Biochemist: Which surface does this nanobody cover on the PH domain of Arabidopsis thaliana oxysterol-binding protein-related protein 2B?

The target sequence is: GRSVAGILYKWTNYGKGWRSRWFLLRDGILSYSKIRRPENVNLLSPSDDLRLIGDISTDRLLRMKSCSGRSRRKHHKNIGIVHLKVSSYRESKSDHRKFYIFTATKTLHLRTDSRSDRAAWLQALASTRG

The starting nanobody is: QVQLVESGGGSVQPGESLRLSCQASGRTFTFIGVAWYRQAPGKQRELVARIFSSGNTNYGDSAWGRFTISRDNTRNTVYLQMTSLNVEDTAVYYCNGLAIGPTNLGEAYAYWGRGTQVTVSS

Modelled complex:
Amino acid sequence: GRSVAGILYKWTNYGKGWRSRWFLLRDGILSYSKIRRPENVNLLSPSDDLRLIGDISTDRLLRMKSCSGRSRRKHHKNIGIVHLKVSSYRESKSDHRKFYIFTATKTLHLRTDSRSDRAAWLQALASTRG
Amino acid sequence: QVQLVESGGGSVQPGESLRLSCQASGRTFTFIGVAWYRQAPGKQRELVARIFSSGNTNYGDSAWGRFTISRDNTRNTVYLQMTSLNVEDTAVYYCNGLAIGPTNLGEAYAYWGRGTQVTVSS
Repeated sequence: GRSVAGILYKWTNYGKGWRSRWFLLRDGILSYSKIRRPENVNLLSPSDDLRLIGDISTDRLLRMKSCSGRSRRKHHKNIGIVHLKVSSYRESKSDHRKFYIFTATKTLHLRTDSRSDRAAWLQALASTRG
Repeated sequence: QVQLVESGGGSVQPGESLRLSCQASGRTFTFIGVAWYRQAPGKQRELVARIFSSGNTNYGDSAWGRFTISRDNTRNTVYLQMTSLNVEDTAVYYCNGLAIGPTNLGEAYAYWGRGTQVTVSS
């Protein structure tokens, strides 16, 4: 497939926890964003060019948002971008579901639901770099 | 409005079979992946099985060799056929659907059903 996508857990410093994000790998770019609970959203038909990896559950992240104190609610989507040409990747030695992406500005701590899902993501990232 | 509705749960004895159904209501079936999860009291929710729009499937460790996920696009329904049930399979089973937003692959939306109870007791 031309694109690879799926859910990964990303460690967040401020929340001190793993947060689910939708990750898309396309044309040498890895992007990620929050997964939403839609009410009135038209949906696309599934794409044959899309390979899916991993667990698609997002339940925990959406529930935690409702416990927030005072704050503005009009949330803009926050999209993270990683250019794979200038990044490196390493698997965790102590947690078979965890891996790291080292970017120019920060390190992403990522986790899958299984060892096989981690292997699939690392393979996809390596193949995109060439 | 898209909703996911589970059915087919119930009480059975060890060794028996059940078939769960997850049906999407409303508009045309548009999920890129549909999965069954389960949660027993006091435990974290775990993946049982998933099926993608391509027809590819993936099974959790607890389901391997005993459960089969399938889909019927004409009825907008995904099935979980469970065989050789044992007491450890007692849980609420949830259907989960993942869909892509209207304009790009970078947006994804998740839908959950309310669950159906499966009880396996001697």

Structural biologist: It covers a hydrophobic patch on the target's strands, around Trp22, Leu24 and Leu52, and the loops bearing Arg36, Leu43 and Asp55. CDR3 supplies much of the contact. All structures and outcomes here are computed predictions, untested by experiment. Numbering runs sequentially along each chain, without an antibody scheme, and each design is compared with the best so far, the reference.

Biochemist: What does F52Y/N58Q do in CDR2?

Structural biologist: Binder Phe52 rests on target Leu52, while binder Asn58 has no stable partner. The design ranks lower. Its binding mode is uncertain, so I can only suggest that the added hydroxyl is awkward beside a nonpolar contact; the glutamine could also be responsible.

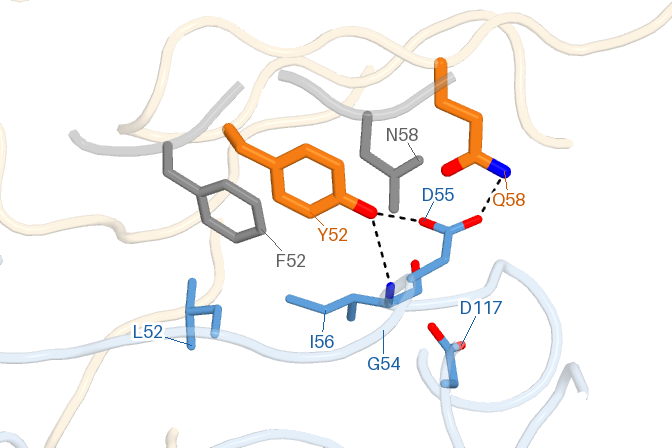
F52Y/N58Q, with old side chains in gray, new ones in orange, and target residues including Leu52, Asp55 and Ile56 in blue. The close-ups each come from a single predicted structure, whose polar contacts are dashed; the text counts only contacts that most of the models share.

Biochemist: How about A35L/L98P?

Structural biologist: In CDR3, Leu98 lies against target Trp22 and Ile56; Ala35 in CDR1 makes no lasting contact. Predicted affinity falls, and no reliable pose emerges. Proline shortens the hydrophobic reach and restricts the backbone, which may disturb the base of CDR3.

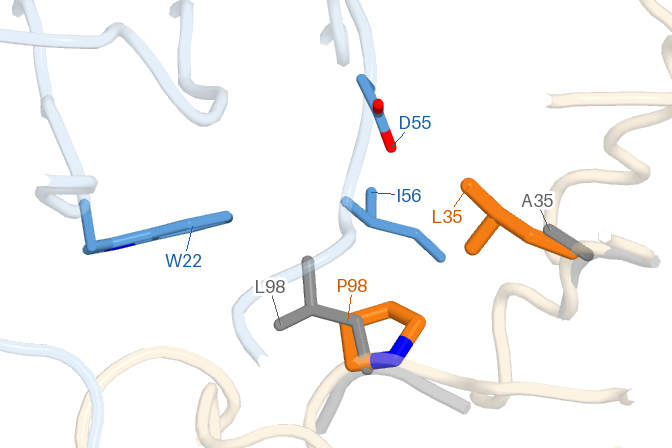
A35L/L98P with target Trp22, Asp55 and Ile56.

Biochemist: What happens with I32P/L105T?

Structural biologist: CDR1's Ile32 touches target Trp22, Pro46 and Leu52. CDR3's Leu105 meets target Leu24 and hydrogen-bonds through its backbone to target Trp22. The pair is computed to be unfavorable. The new contacts are unclear, but both substitutions trim side chains covering the hydrophobic patch, a plausible cost.

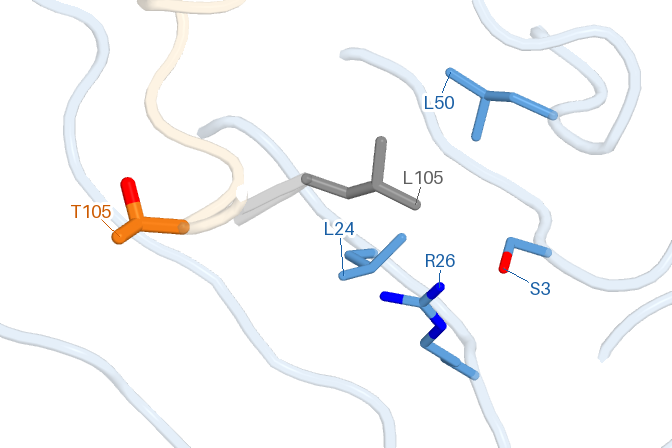
L105T with target Leu24, Arg26 and Leu50.

Biochemist: And the CDR3 tyrosines, in Y109F/Y111P?

Structural biologist: Both lean on target Pro38. Binder Tyr109 also reaches target Arg36 and Val41, and binder Tyr111 reaches target Leu43. This is a predicted loss, without a dependable structure. Replacing an aromatic ring with proline seems more disruptive than removing a hydroxyl, though the effects cannot be separated.

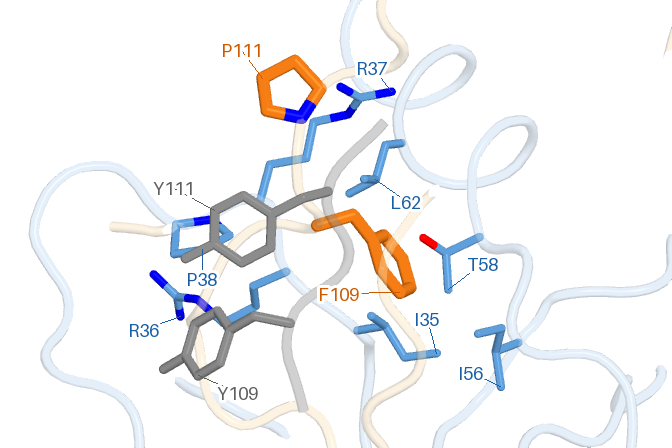
Y109F/Y111P with target Ile35, Arg36 and Pro38.

Biochemist: How does A35L/Y109L fare?

Structural biologist: Binder Ala35 lacks a steady partner, whereas binder Tyr109 spans target Arg36, Pro38 and Val41. It ranks worse, and the nanobody cannot be placed with confidence. Leucine may cover that loop less well than a flat ring, or the extra bulk at binder position 35 may crowd the nanobody itself.

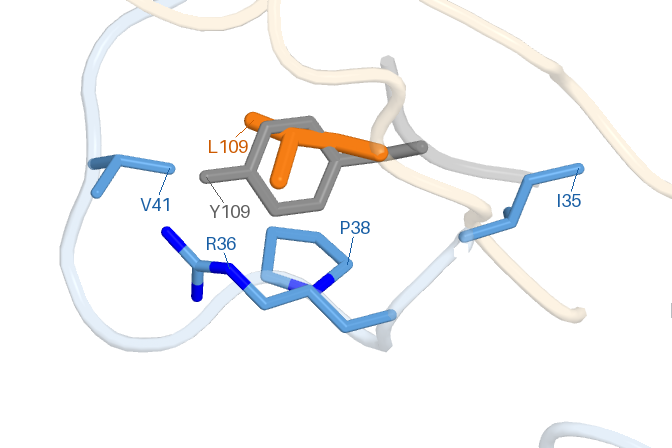
Y109L with target Arg36, Pro38 and Val41.

Biochemist: What about L105S/A108V, both in CDR3?

Structural biologist: Binder Leu105 contacts target Leu24 and Trp22. Binder Ala108 sits on that tryptophan and shares a backbone hydrogen bond with target Arg36. Predicted affinity drops. With no trustworthy pose, my inference is that serine gives up nonpolar contact, or that branched valine fits poorly where the backbones meet.

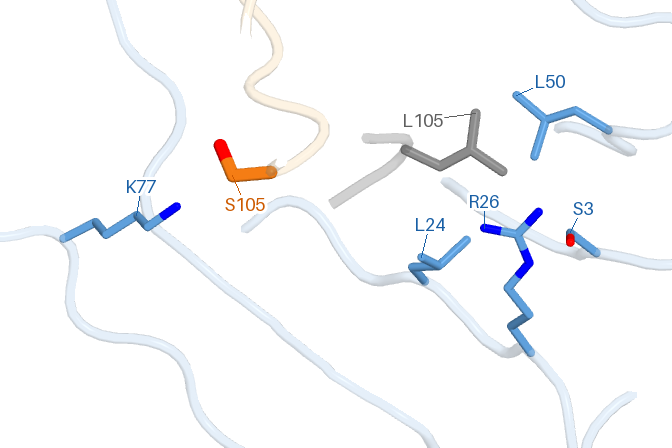
L105S with target Leu24, Arg26 and Leu50.

Biochemist: What comes of N58S/T103G?

Structural biologist: Binder Asn58 has no persistent contact, and Thr103 in CDR3 only grazes target Leu44. This design ranks higher and becomes the reference, so both substitutions carry forward. Binder Ser58 remains unengaged and Gly103 just brushes target Arg26. Elsewhere, binder Phe29 now meets target Leu43, and binder Glu107 meets target Arg36. Glycine's flexibility may let CDR3 settle, although neither substitution can be credited alone.

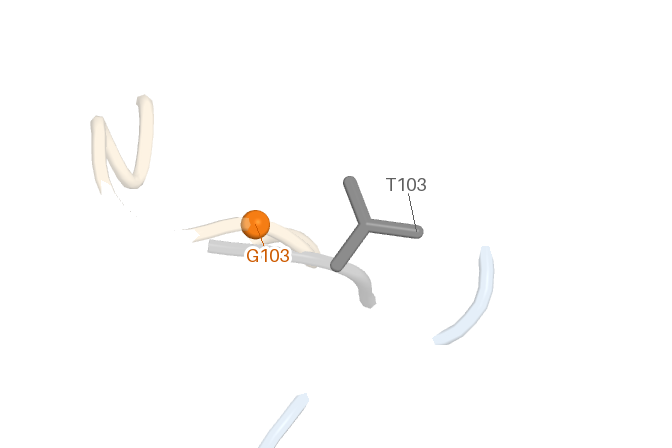
Close-up of T103G in the binder.

Biochemist: From there, what does N104S/Y111H do?

Structural biologist: Binder Asn104 skims target Leu24 and Arg26, while binder Tyr111 lies on target Pro38. The result is a large predicted loss, with no well-defined pose. Aromatic faces pair well with proline, and the smaller, more polar histidine may do that job less effectively.

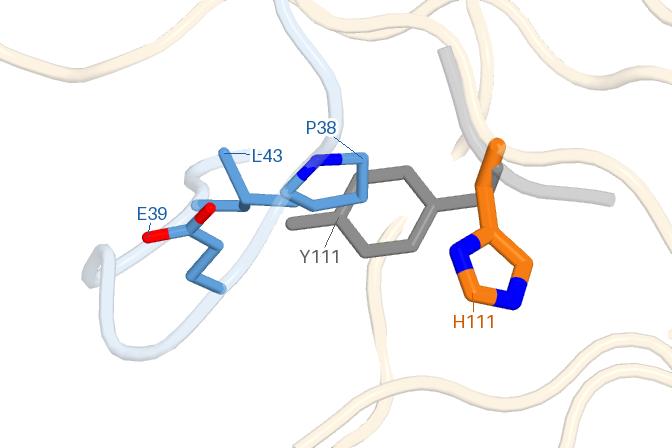
Y111H with target Pro38, Glu39 and Leu43.

Biochemist: And F31Y/L98S?

Structural biologist: Phe31 in CDR1 makes glancing contact with target Pro46, and binder Leu98 rests against target Trp22 and Ile56. The design ranks far lower. Its contacts are unresolved, but a small polar serine would probably leave that hydrophobic surface poorly covered.

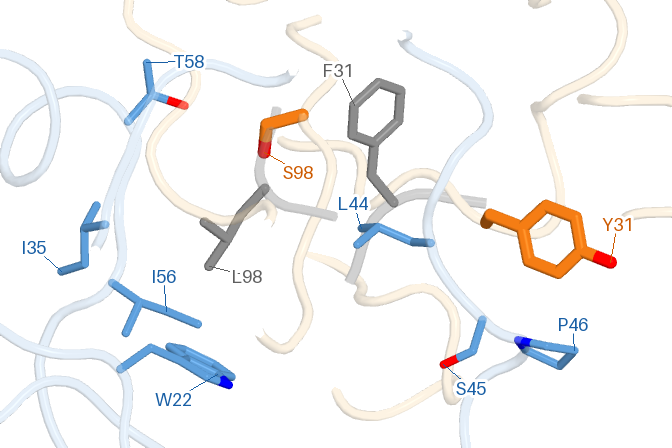
F31Y/L98S with target Trp22, Pro46 and Ile56.

Biochemist: How does I100D/A110Y compare?

Structural biologist: In CDR3, Ile100 touches target Trp22 and pairs backbone to backbone with target Leu44; binder Ala110 pairs likewise with target Arg36. Predicted affinity falls sharply, and the arrangement becomes uncertain. Burying a charge beside tryptophan could be costly, and tyrosine's bulk might hinder the backbone pairing.

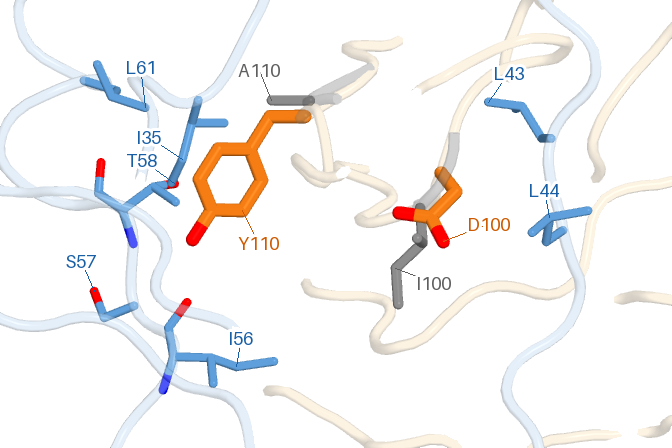
I100D/A110Y with target Ile35, Leu43, Leu44 and Ile56.

Biochemist: What follows from G101S/L105S?

Structural biologist: Binder Gly101 lightly touches target Asn42, Leu43 and Leu44, and in this reference binder Leu105 lies against target Ile79. It is computed to be strongly unfavorable, with no convincing pose. Every polar replacement of Leu105 accompanies a loss, suggesting a need for hydrophobic bulk, although each comes with another substitution.

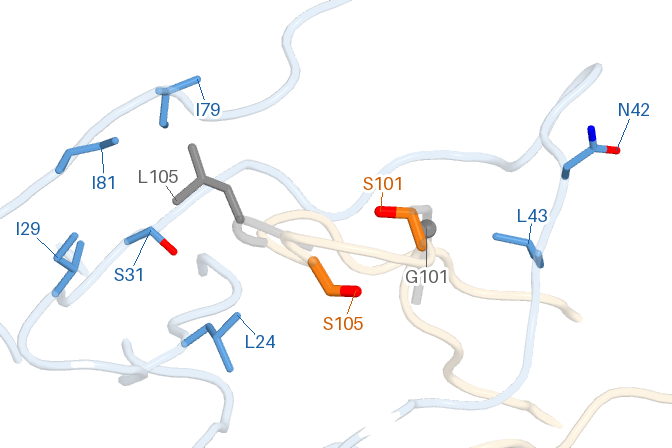
G101S/L105S with target Leu24, Asn42, Leu43 and Ile79.

Biochemist: And with a different partner, G101S/A108I?

Structural biologist: Besides that lightly engaged glycine, this alters binder Ala108, which sits on target Trp22 and bonds to the backbone of target Arg36. The design ranks much worse. No firm structure shows why, but isoleucine, like valine, may be too bulky here. Losing the glycine's flexibility could also matter.

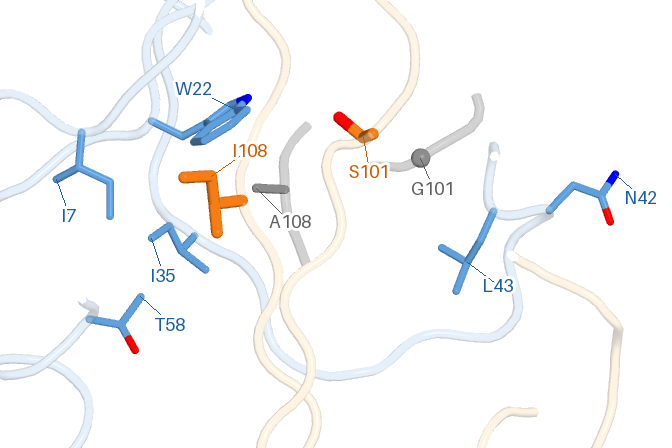
G101S/A108I with target Trp22, Ile35, Asn42 and Leu43.

Biochemist: What does G33S/A110D do?

Structural biologist: Gly33 in CDR1 scarcely reaches target Ile56, and binder Ala110 has its backbone hydrogen bond with target Arg36. Predicted affinity rises greatly, and both substitutions join the reference. Binder Ser33 has no stable contact, while Asp110 keeps the backbone bond and adds packing against target Ile35.

The nanobody also shifts. Target Asp113 gains a hydrogen bond from framework Tyr37, packing from framework Leu47 and a salt bridge from CDR2's Arg50. Meanwhile binder Ile32 leaves target Pro46, and binder Phe52 and Leu98 leave target Ile56. Aspartate may suit the target's basic stretch of Lys34, Arg36 and Arg37, though it forms no predicted salt bridge there. The gain may owe much to the new pose, which either substitution could promote.

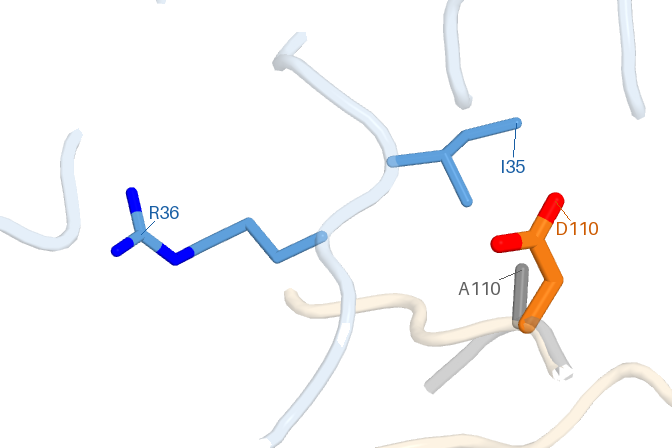
A110D with target Ile35 and Arg36.

Biochemist: Against that reference, how does F52L/Y109L do?

Structural biologist: Binder Phe52 now covers target Leu52, Gly54 and Asp55, and binder Tyr109 covers target Arg36, Pro38 and His76. It ranks far lower and has no reliable placement. Both sites may need the breadth of an aromatic ring, consistent with the earlier design containing Y109L.

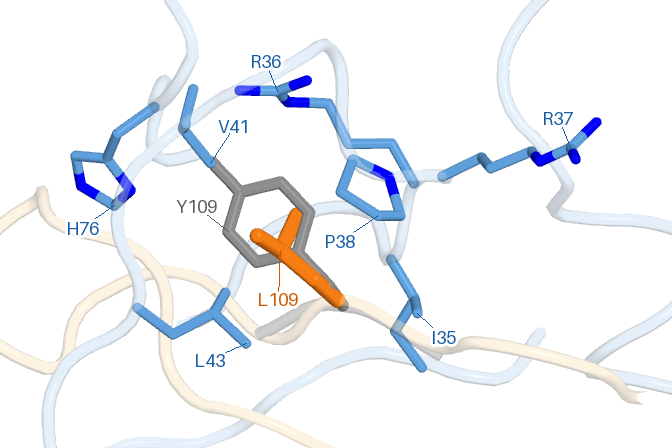
Y109L with target Arg36, Pro38 and His76.

Biochemist: What about L98F/E107S?

Structural biologist: Binder Leu98 nestles against target Ile7 and Trp22, and binder Glu107 against target His76. The predicted loss is large, and the new contacts are uncertain. Proline, serine and phenylalanine at binder position 98 all appear in losing designs, so leucine's shape may matter as well as its hydrophobicity. Removing the glutamate could contribute too.

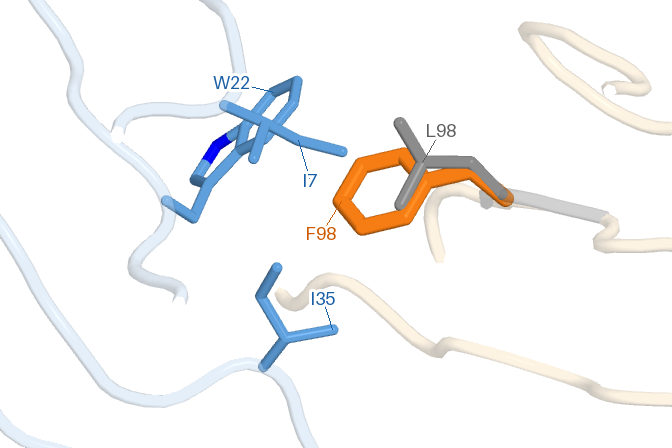
L98F with target Ile7, Trp22 and Ile35.

Biochemist: How does N56D/D110N turn out?

Structural biologist: Asn56 in CDR2 hydrogen-bonds to target Asp55 and touches target Ile56; binder Asp110 engages target Ile35 and Arg36. Predicted affinity falls steeply, leaving no clear pose. The shapes hardly change, so charge is the likely cause: binder Asp56 could repel target Asp55, while binder Asn110 gives up a negative charge near the basic loop.

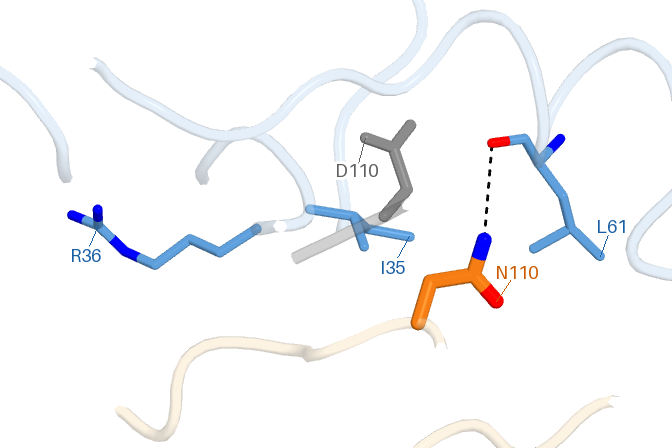
D110N with target Ile35, Arg36 and Leu61.

Biochemist: And Y59W/I100R?

Structural biologist: Tyr59 in CDR2 grazes target Ser114, while binder Ile100 rests on target Trp22. This ranks much worse. Binder Trp59 still only grazes that serine, and Arg100 loses the tryptophan contact, merely brushing target Leu43, Leu44, Ser45 and Asp48. Together with the design containing I100D, this suggests that neither charge replaces isoleucine's nonpolar packing.

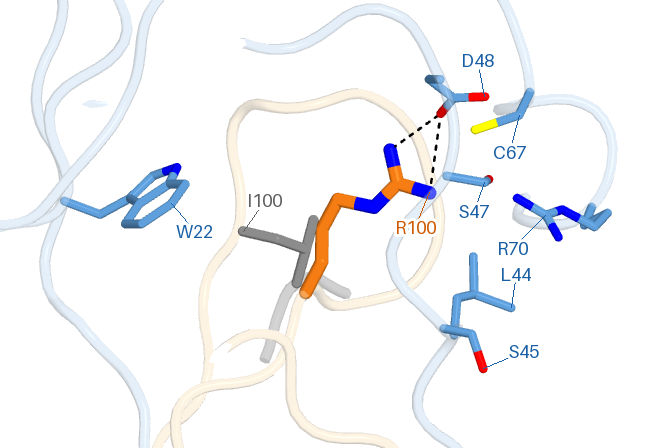
I100R with target Trp22, Leu44, Ser45 and Asp48.

Biochemist: What happens with F52Y/G101E?

Structural biologist: Binder Phe52 lies over target Leu52, Gly54 and Asp55, and binder Gly101 has no steady partner here. The pair is computed to be unfavorable. Binder Tyr52 keeps the same contacts, while Glu101 skims target Leu43, Arg70 and Arg72. The pose moves: binder Tyr37 switches its hydrogen bond from target Asp113 to target Tyr9, binder Glu107 gains packing and a salt bridge with target Arg36, and framework Asp61 loses target Ser114 and Arg115. The lost framework contacts may outweigh the gains.

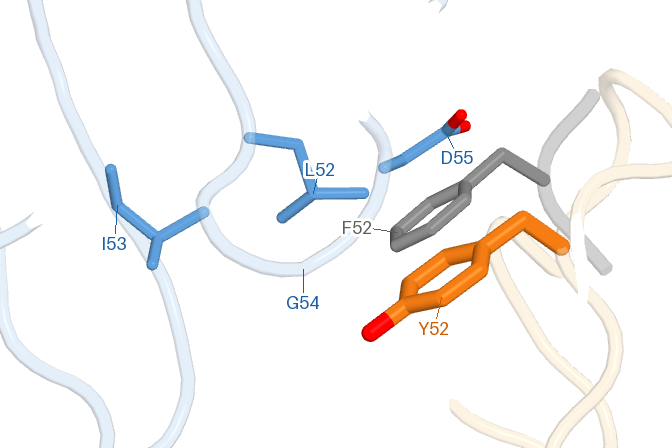
F52Y with target Leu52, Gly54 and Asp55.

Biochemist: Which design ranks best overall?

Structural biologist: The one carrying G33S/N58S/T103G/A110D, which ranks far higher than the start and has a confidently predicted interface.

Its sequence is: QVQLVESGGGSVQPGESLRLSCQASGRTFTFISVAWYRQAPGKQRELVARIFSSGNTSYGDSAWGRFTISRDNTRNTVYLQMTSLNVEDTAVYYCNGLAIGPGNLGEAYDYWGRGTQVTVSS

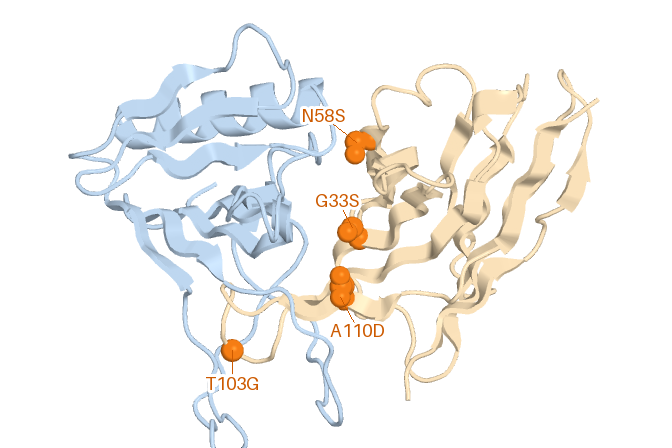
The whole final complex, with the target pale blue, the binder pale orange and side chains that differ from the start as orange spheres.

Biochemist: So what does this target want from a binder?

Structural biologist: Because the substitutions come in pairs, individual preferences are inferences. The predictions favor nonpolar cover for target Trp22 from binder Ile32, Leu98, Ile100 and a small Ala108, with binder Leu105 over target Leu24 and Leu50. They favor aromatic rings too: binder Phe52 on target Leu52, and binder Tyr109 and Tyr111 on target Pro38.

The backbones at binder positions 108 and 110 pair with target Arg36, and the favored combinations are Asp110 with Ser33, and Gly103 with Ser58. The target's acidic residues take complementary partners: binder Arg50 for target Asp113 and Asp117, binder Tyr37 for target Asp113, and binder Ser54 and Asn56 for target Asp55. Framework Asp61 adds a salt bridge to target Arg97.

In the binder, the predictions argue against new prolines at contact positions, polar or charged replacements over the hydrophobic patch, larger residues at 35, 101 and 108, and an acid facing target Asp55.